Reshaping a minibinder against a bacterial rubrerythrin-like protein

The target is a bacterial protein containing a rubrerythrin diiron-binding domain. The site is a largely helical surface where tyrosines and aliphatic side chains lie among charged residues, and the binder is an 86-residue minibinder. All structures and binding effects described here are computed, and none is measured.

Target sequence: METFDVRQIVTLATKIEENGYRFYTYMAERLDNDAVKKLFAFLADEERNHRRTFEGMLAKLRDRKPVETLPTEYFEYLQTYTDSSIFQQEMSTQEMEQFADVPAALKYSIDREADSILYYHEIKNFLPDSEHRIIDTIIEEERRHYVKLSELAKTMTTS

Starting binder: MLPRERAYFRLRRFLENASEEELEAAYRRVERYARRTGDRELLRFLRRAERSGAPPEYFLSPAFIFFARNNYYNPRALERFLSLMR

Structure prediction before any mutation:
Amino acid sequence: METFDVRQIVTLATKIEENGYRFYTYMAERLDNDAVKKLFAFLADEERNHRRTFEGMLAKLRDRKPVETLPTEYFEYLQTYTDSSIFQQEMSTQEMEQFADVPAALKYSIDREADSILYYHEIKNFLPDSEHRIIDTIIEEERRHYVKLSELAKTMTTS
Amino acid sequence: MLPRERAYFRLRRFLENASEEELEAAYRRVERYARRTGDRELLRFLRRAERSGAPPEYFLSPAFIFFARNNYYNPRALERFLSLMR
């Protein structure tokens, strides 16, 4: 039986945010709709800030007991979820290009924000109480991102 | 709070209050549902979970999260999944 380190979960969160930053940055440059470009540039900046927040959390956790009594298989499933999901860790430019039209980019982004919210709720269960306020703040920001993206997408489905 | 968050917290309430027997029964219902509906992604997840040998209750919340990702535009599917948590 293996023990697993909660820092692995937080490391995964930094990768999620980094991948989001790359996607939003790419689409902000690639797409030609002004409202979408502006929102994606804002979201890219937000993802960078979230990545820095998780990196700060990792630094604080370095001095704590590293062991959490969860099955290693649970972490592997969270990692499988993030690797095979909308959070792909190192999406190539070619892979991102398949979403390089406004409806596809917005759909991907909405799904991504919704998935991150559930993931962060799940990992919060394993974080020390001292980190819960930070996680709750990020979740609230992701909710706002989801709403902004959803509302923009609705304005673009009019006939 | 988003609708899928509300669904997630309903799942968490069940998980925190259920007996080991109830958790195992819920897991078997999810497995049968995935087979009956032909949900290949959920079935693949569940097969990996079973090979791990870990207790089935560890898999219900990640199974829901995985299912919610694959059924984003289908709120009836999310409610159907939650109906299995009893």

At the outset, the binder's first helix lies along target Ile117, Leu118 and His121, its third faces Tyr77 and Thr80, and its fourth runs from Pro71 across to Tyr81 and Glu122. Each step is judged against the incumbent, the best design up to that point.

We begin with Ile65 to Met, in the binder's fourth helix, and predicted binding goes up. The isoleucine touches target Tyr81, Leu118 and Glu122, while the methionine keeps Tyr81 and Glu122 and reaches Tyr119 in place of Leu118. Nearby, binder Phe66 meets Thr80 and Arg69 gains a salt bridge to Asp115. A longer, unbranched nonpolar chain probably fits better among these tyrosines. Met65 is carried forward.

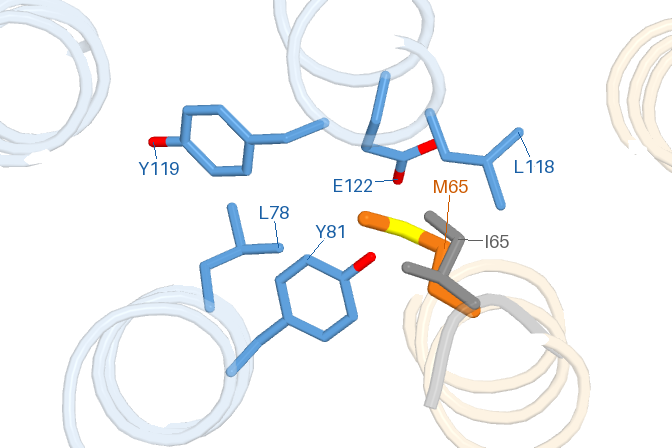
Ile65 to Met beside target Tyr81, Leu118, Tyr119 and Glu122, with the old side chain gray, the new one orange and target residues blue. Throughout, dashed lines are the polar contacts of just the one model drawn; some don't hold up in repeat predictions, and the text doesn't count them.

Next come Met65 to Arg, Phe66 to Leu and Arg69 to Tyr in the fourth helix, with Tyr72 to Phe in the following loop. The modelled complex is much less stable. Arg65 forms a salt bridge with target Glu122 but leaves Tyr81 and Tyr119, and Leu66 trades Thr80 for Glu122. Tyr69 touches Leu118, giving up the arginine's bonds to Tyr81, Ser85 and Asp115, while Phe72 has no lasting contact. The whole pose shifts, and no single swap can be blamed. The incumbent stays.

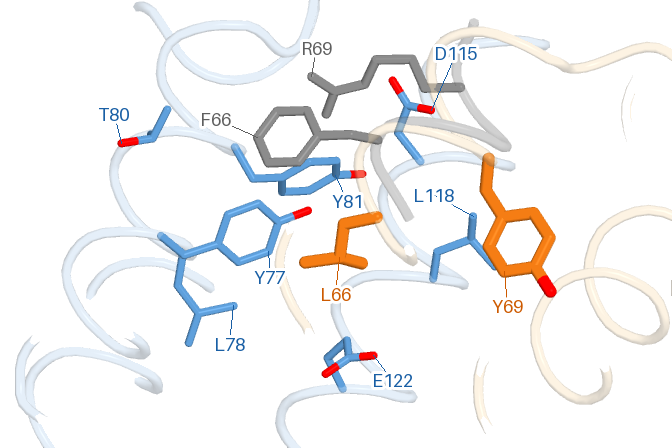
Arg69 to Tyr and Phe66 to Leu, with target Thr80, Tyr81, Asp115, Leu118 and Glu122.

With Pro62 to Ile, earlier in the fourth helix, the binder is predicted to hold the target about as tightly as the incumbent does. Proline touches only target Tyr74, and isoleucine extends this to Tyr77 and Leu78. Some polar bonds appear elsewhere, but binder Ala54 loses Pro71 and Phe59 loses Glu73, so gains and losses may cancel. The swap is not taken up here.

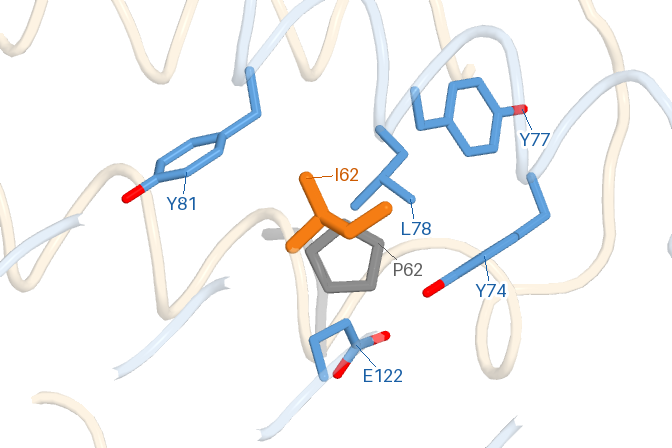
Pro62 to Ile near target Tyr74, Tyr77 and Leu78.

Set against the incumbent, the Phe45 to Ser variant is essentially indistinguishable in computed binding. This third-helix phenylalanine rests against target Tyr77, and serine keeps in touch with that residue while adding a hydrogen bond. An aromatic ring seems dispensable here, though the serine offers no clear gain and Phe45 remains.

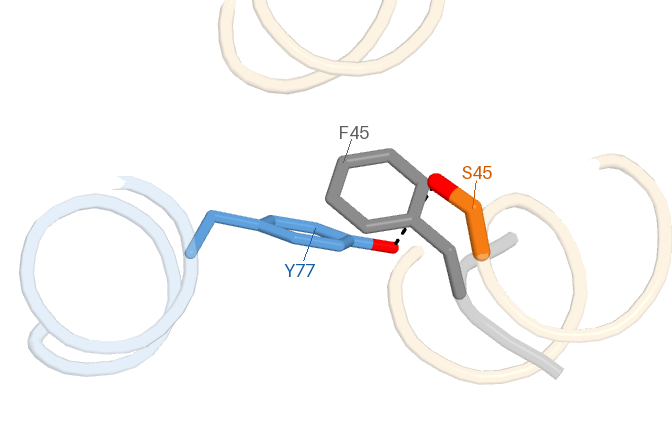
Phe45 to Ser next to target Tyr77.

For Met65 to Asn, the prediction is far worse. Asparagine hydrogen-bonds to target Glu122 but no longer reaches Tyr81 or Tyr119, and the neighbouring binder Phe66 loses Thr80. The likely lesson is that a short polar side chain cannot replace nonpolar contact with these rings, even when it finds a bonding partner. We keep the methionine.

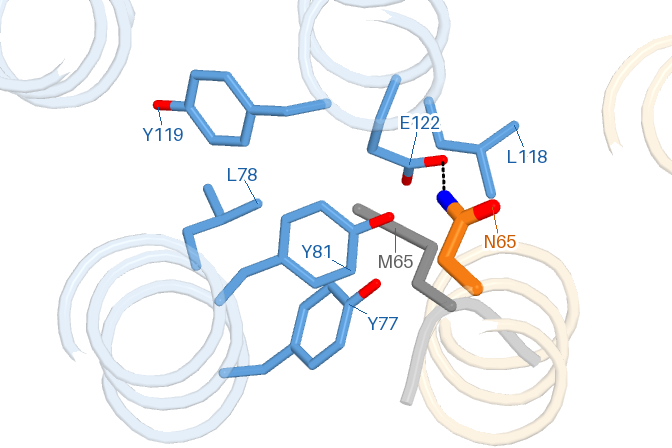
Met65 to Asn among target Tyr81, Leu118, Tyr119 and Glu122.

The next step is Tyr72 to Ala, in the loop after the fourth helix, and binding rises in the model. The tyrosine lies against target Ala114 and Tyr146 and hydrogen-bonds to the latter, whereas alanine makes no persistent contact. The contacts do not explain the gain, although it shows that a visible hydrogen bond need not be worth keeping. Ala72 joins Met65 in the incumbent.

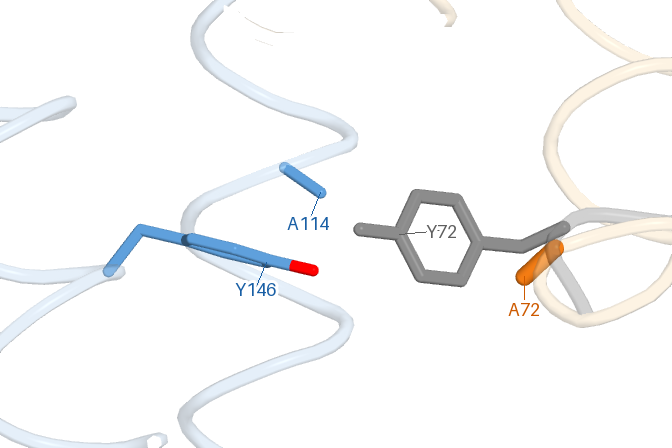
Tyr72 to Ala opposite target Ala114 and Tyr146.

When we make the swap Glu5 to Pro in the first helix, predicted binding falls sharply. The glutamate lies against target Ile117, hydrogen-bonds to His121 and forms a salt bridge with Arg143. With proline, the binder cannot be placed reliably on the target at all. Proline removes the carboxylate and, lacking a backbone amide hydrogen, may also disturb the helix; this step cannot separate the two effects. Glu5 stays.

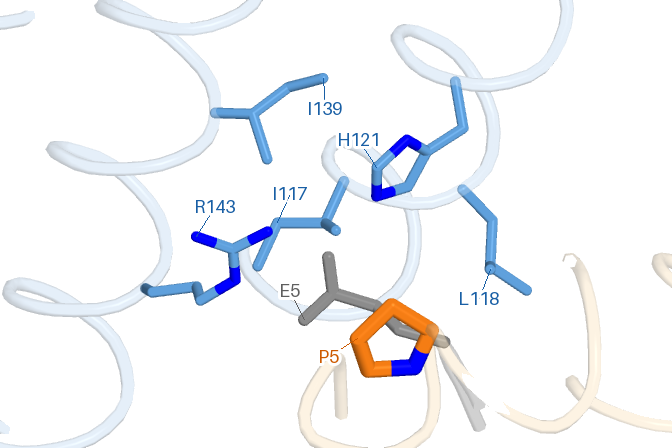
Glu5 to Pro, laid onto the earlier design's pose, with target Ile117, His121 and Arg143.

Following Arg4 to Phe and Phe9 to Leu in the first helix, Pro62 to Ile in the fourth and Tyr73 to His in the loop beyond, the complex is predicted to be more stable. Arg4 touches target Ala114 and Leu118 and pairs with Asp115. Phe4 gives up that salt bridge but spreads across Ala114, Ile117, Leu118 and Tyr146, a patch well suited to an aromatic ring. Leu9 only grazes His121, where the phenylalanine made fuller contact, and His73 loses the tyrosine's hydrogen bond to Asp111. Ile62 again spans Tyr74, Tyr77 and Leu78.

Phe4 is a plausible contributor, especially as Ile62 alone made little difference earlier, but the credit belongs to the group. All four swaps enter the incumbent.

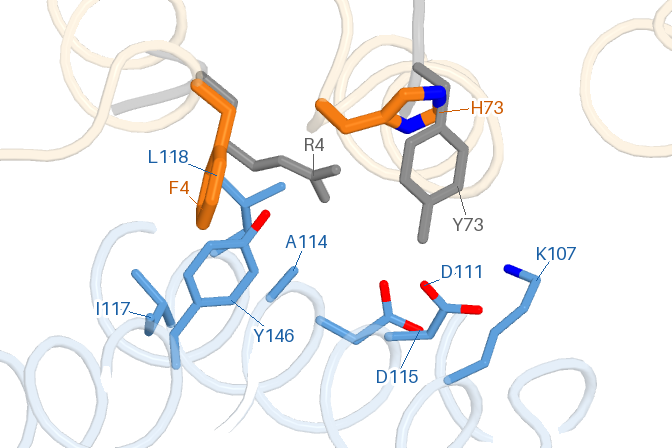
Arg4 to Phe and Tyr73 to His, with target Asp111, Ala114, Asp115, Ile117, Leu118 and Tyr146.

With Tyr58 to Ile, in the fourth helix, the binder is expected to bind much as the incumbent does. The tyrosine covers target Leu70 and Pro71, in a loop, while the isoleucine contacts Tyr77 instead. One nonpolar contact apparently substitutes for another, and Tyr58 is retained.

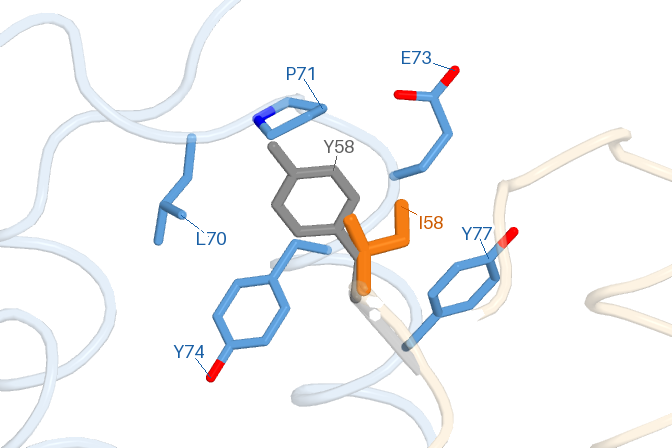
Tyr58 to Ile near target Leu70, Pro71 and Tyr77.

Compared with the incumbent, Arg69 to Gln shows little difference in modelled binding. This fourth-helix arginine hydrogen-bonds to target Ser84 and the backbone of Tyr81, and forms a salt bridge with Asp115. Glutamine simply rests against Tyr81 and Ser85. The polar network seems to add little net benefit, perhaps because water competes for the same groups. Arg69 remains.

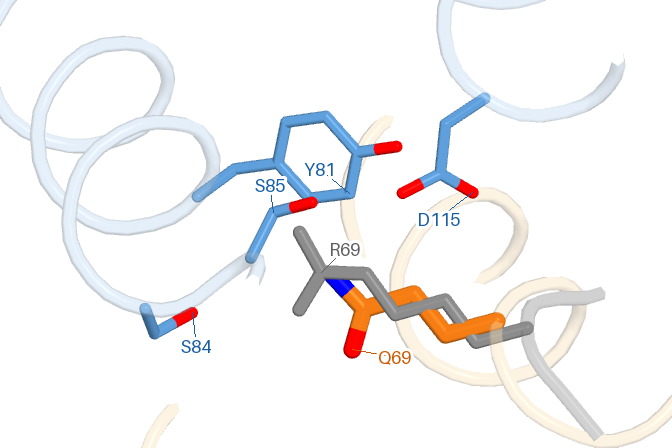
Arg69 to Gln with target Tyr81, Ser84, Ser85 and Asp115.

Phe45 to Met, back in the third helix, comes out worse in the prediction. Methionine still touches target Tyr77 and adds a hydrogen bond to it through the backbone. Further along the helix, however, binder Arg48 loses its hydrogen bond to Thr80, Ala49 leaves Tyr77, and Ser52 loses its bond to that tyrosine. Since serine was tolerated at this position, the cost more likely comes from unsettling these neighbours than from losing the ring. The swap is dropped.

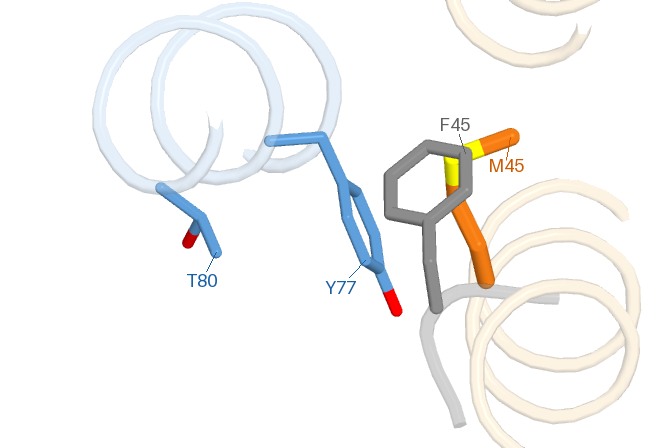
Phe45 to Met beside target Tyr77 and Thr80.

We try Met65 to Lys, and computed binding drops steeply. In the incumbent, methionine contacts target Tyr81, Leu118, Tyr119 and Glu122. Lysine keeps only Tyr81 and Leu118 and forms no salt bridge with Glu122, while binder Tyr8 loses its hydrogen bond to Asn125 and Arg48 its bond to Thr80. Lysine is similarly long and flexible, so the trouble is probably its charge in a largely nonpolar setting, in keeping with the poor showing of polar asparagine. Met65 stays.

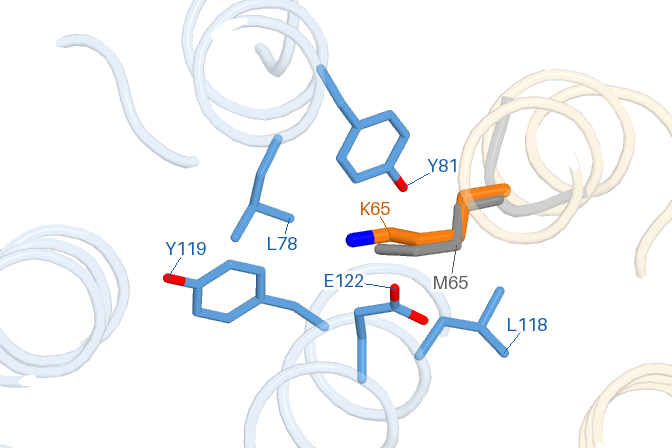
Met65 to Lys among target Tyr81, Leu118, Tyr119 and Glu122.

After Ile62 to Val, predicted binding stays about where it was. The shorter side chain keeps target Tyr77 but lets go of Tyr74 and Leu78. Proline, isoleucine and valine thus behave much alike, suggesting that the extra reach counts for little. The incumbent keeps Ile62.

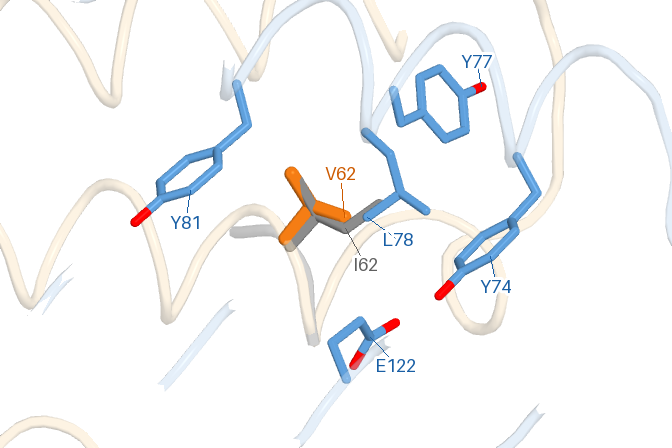
Ile62 to Val near target Tyr74, Tyr77 and Leu78.

Following Leu2 to Trp, in the loop before the first helix, the modelled complex is less stable. Leucine touches target Arg143 and Tyr146, and tryptophan keeps both and adds Val147. No lost contact accounts for the decline, though the bulky indole may be awkward to accommodate here. Leu2 is kept.

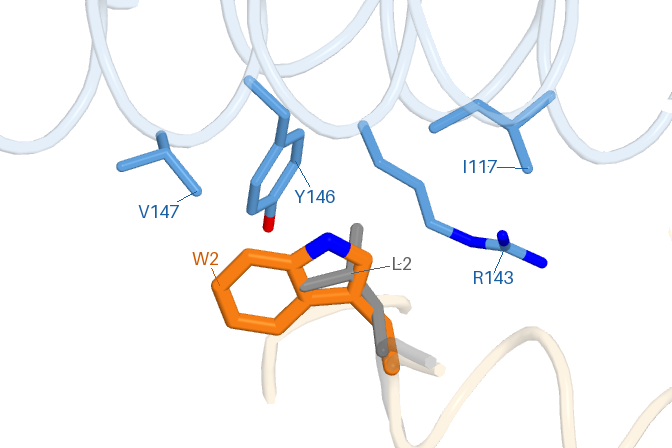
Leu2 to Trp with target Arg143, Tyr146 and Val147.

With Leu2 to Gln, the binder is predicted to bind about as well as the incumbent. Glutamine stays against target Tyr146 and loses Arg143. Taken with the tryptophan result, this suggests that the position tolerates polarity better than bulk. The incumbent is unchanged.

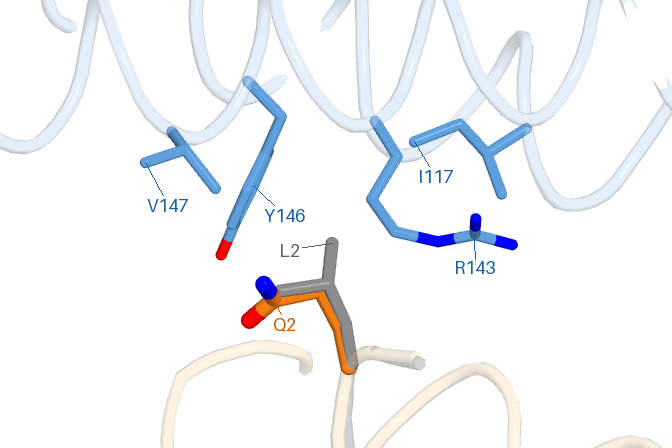
Leu2 to Gln with target Arg143 and Tyr146.

The best design overall therefore carries Arg4 to Phe, Phe9 to Leu, Pro62 to Ile, Ile65 to Met, Tyr72 to Ala and Tyr73 to His. It is predicted to bind far better than the starting design, and its interface is modelled with confidence.

Final binder: MLPFERAYLRLRRFLENASEEELEAAYRRVERYARRTGDRELLRFLRRAERSGAPPEYFLSIAFMFFARNNAHNPRALERFLSLMR

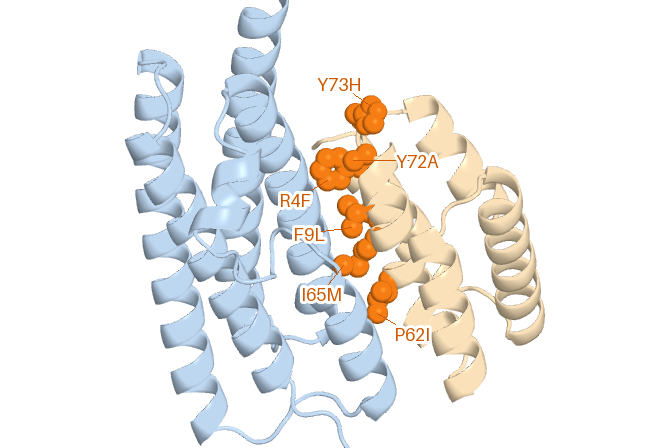
The final complex, with the target pale blue, the binder pale orange and the side chains that differ from the start as orange spheres.

For this target, the predictions most clearly favor a flexible nonpolar side chain at binder position 65, with methionine the best tried, among target Tyr81, Leu118, Tyr119 and Glu122. They favor keeping binder Glu5 against His121 and Arg143, though only proline was compared with it. Phenylalanine at position 4 suits the patch around Ile117, Leu118 and Tyr146, but its support comes from a combined step. Binder Tyr8, bonded to Glu122 and Asn125, and the residues surrounding target Tyr77 and Thr80 complete the interface, though many of these were never varied.

Alanine is preferred to tyrosine at binder position 72, and positions 58, 62 and 69 allow some latitude. The predictions argue against polar or charged residues at 65, proline at 5, methionine at 45 and tryptophan at 2. They also give little reason to add a hydrogen bond or salt bridge at the expense of a well-seated nonpolar side chain.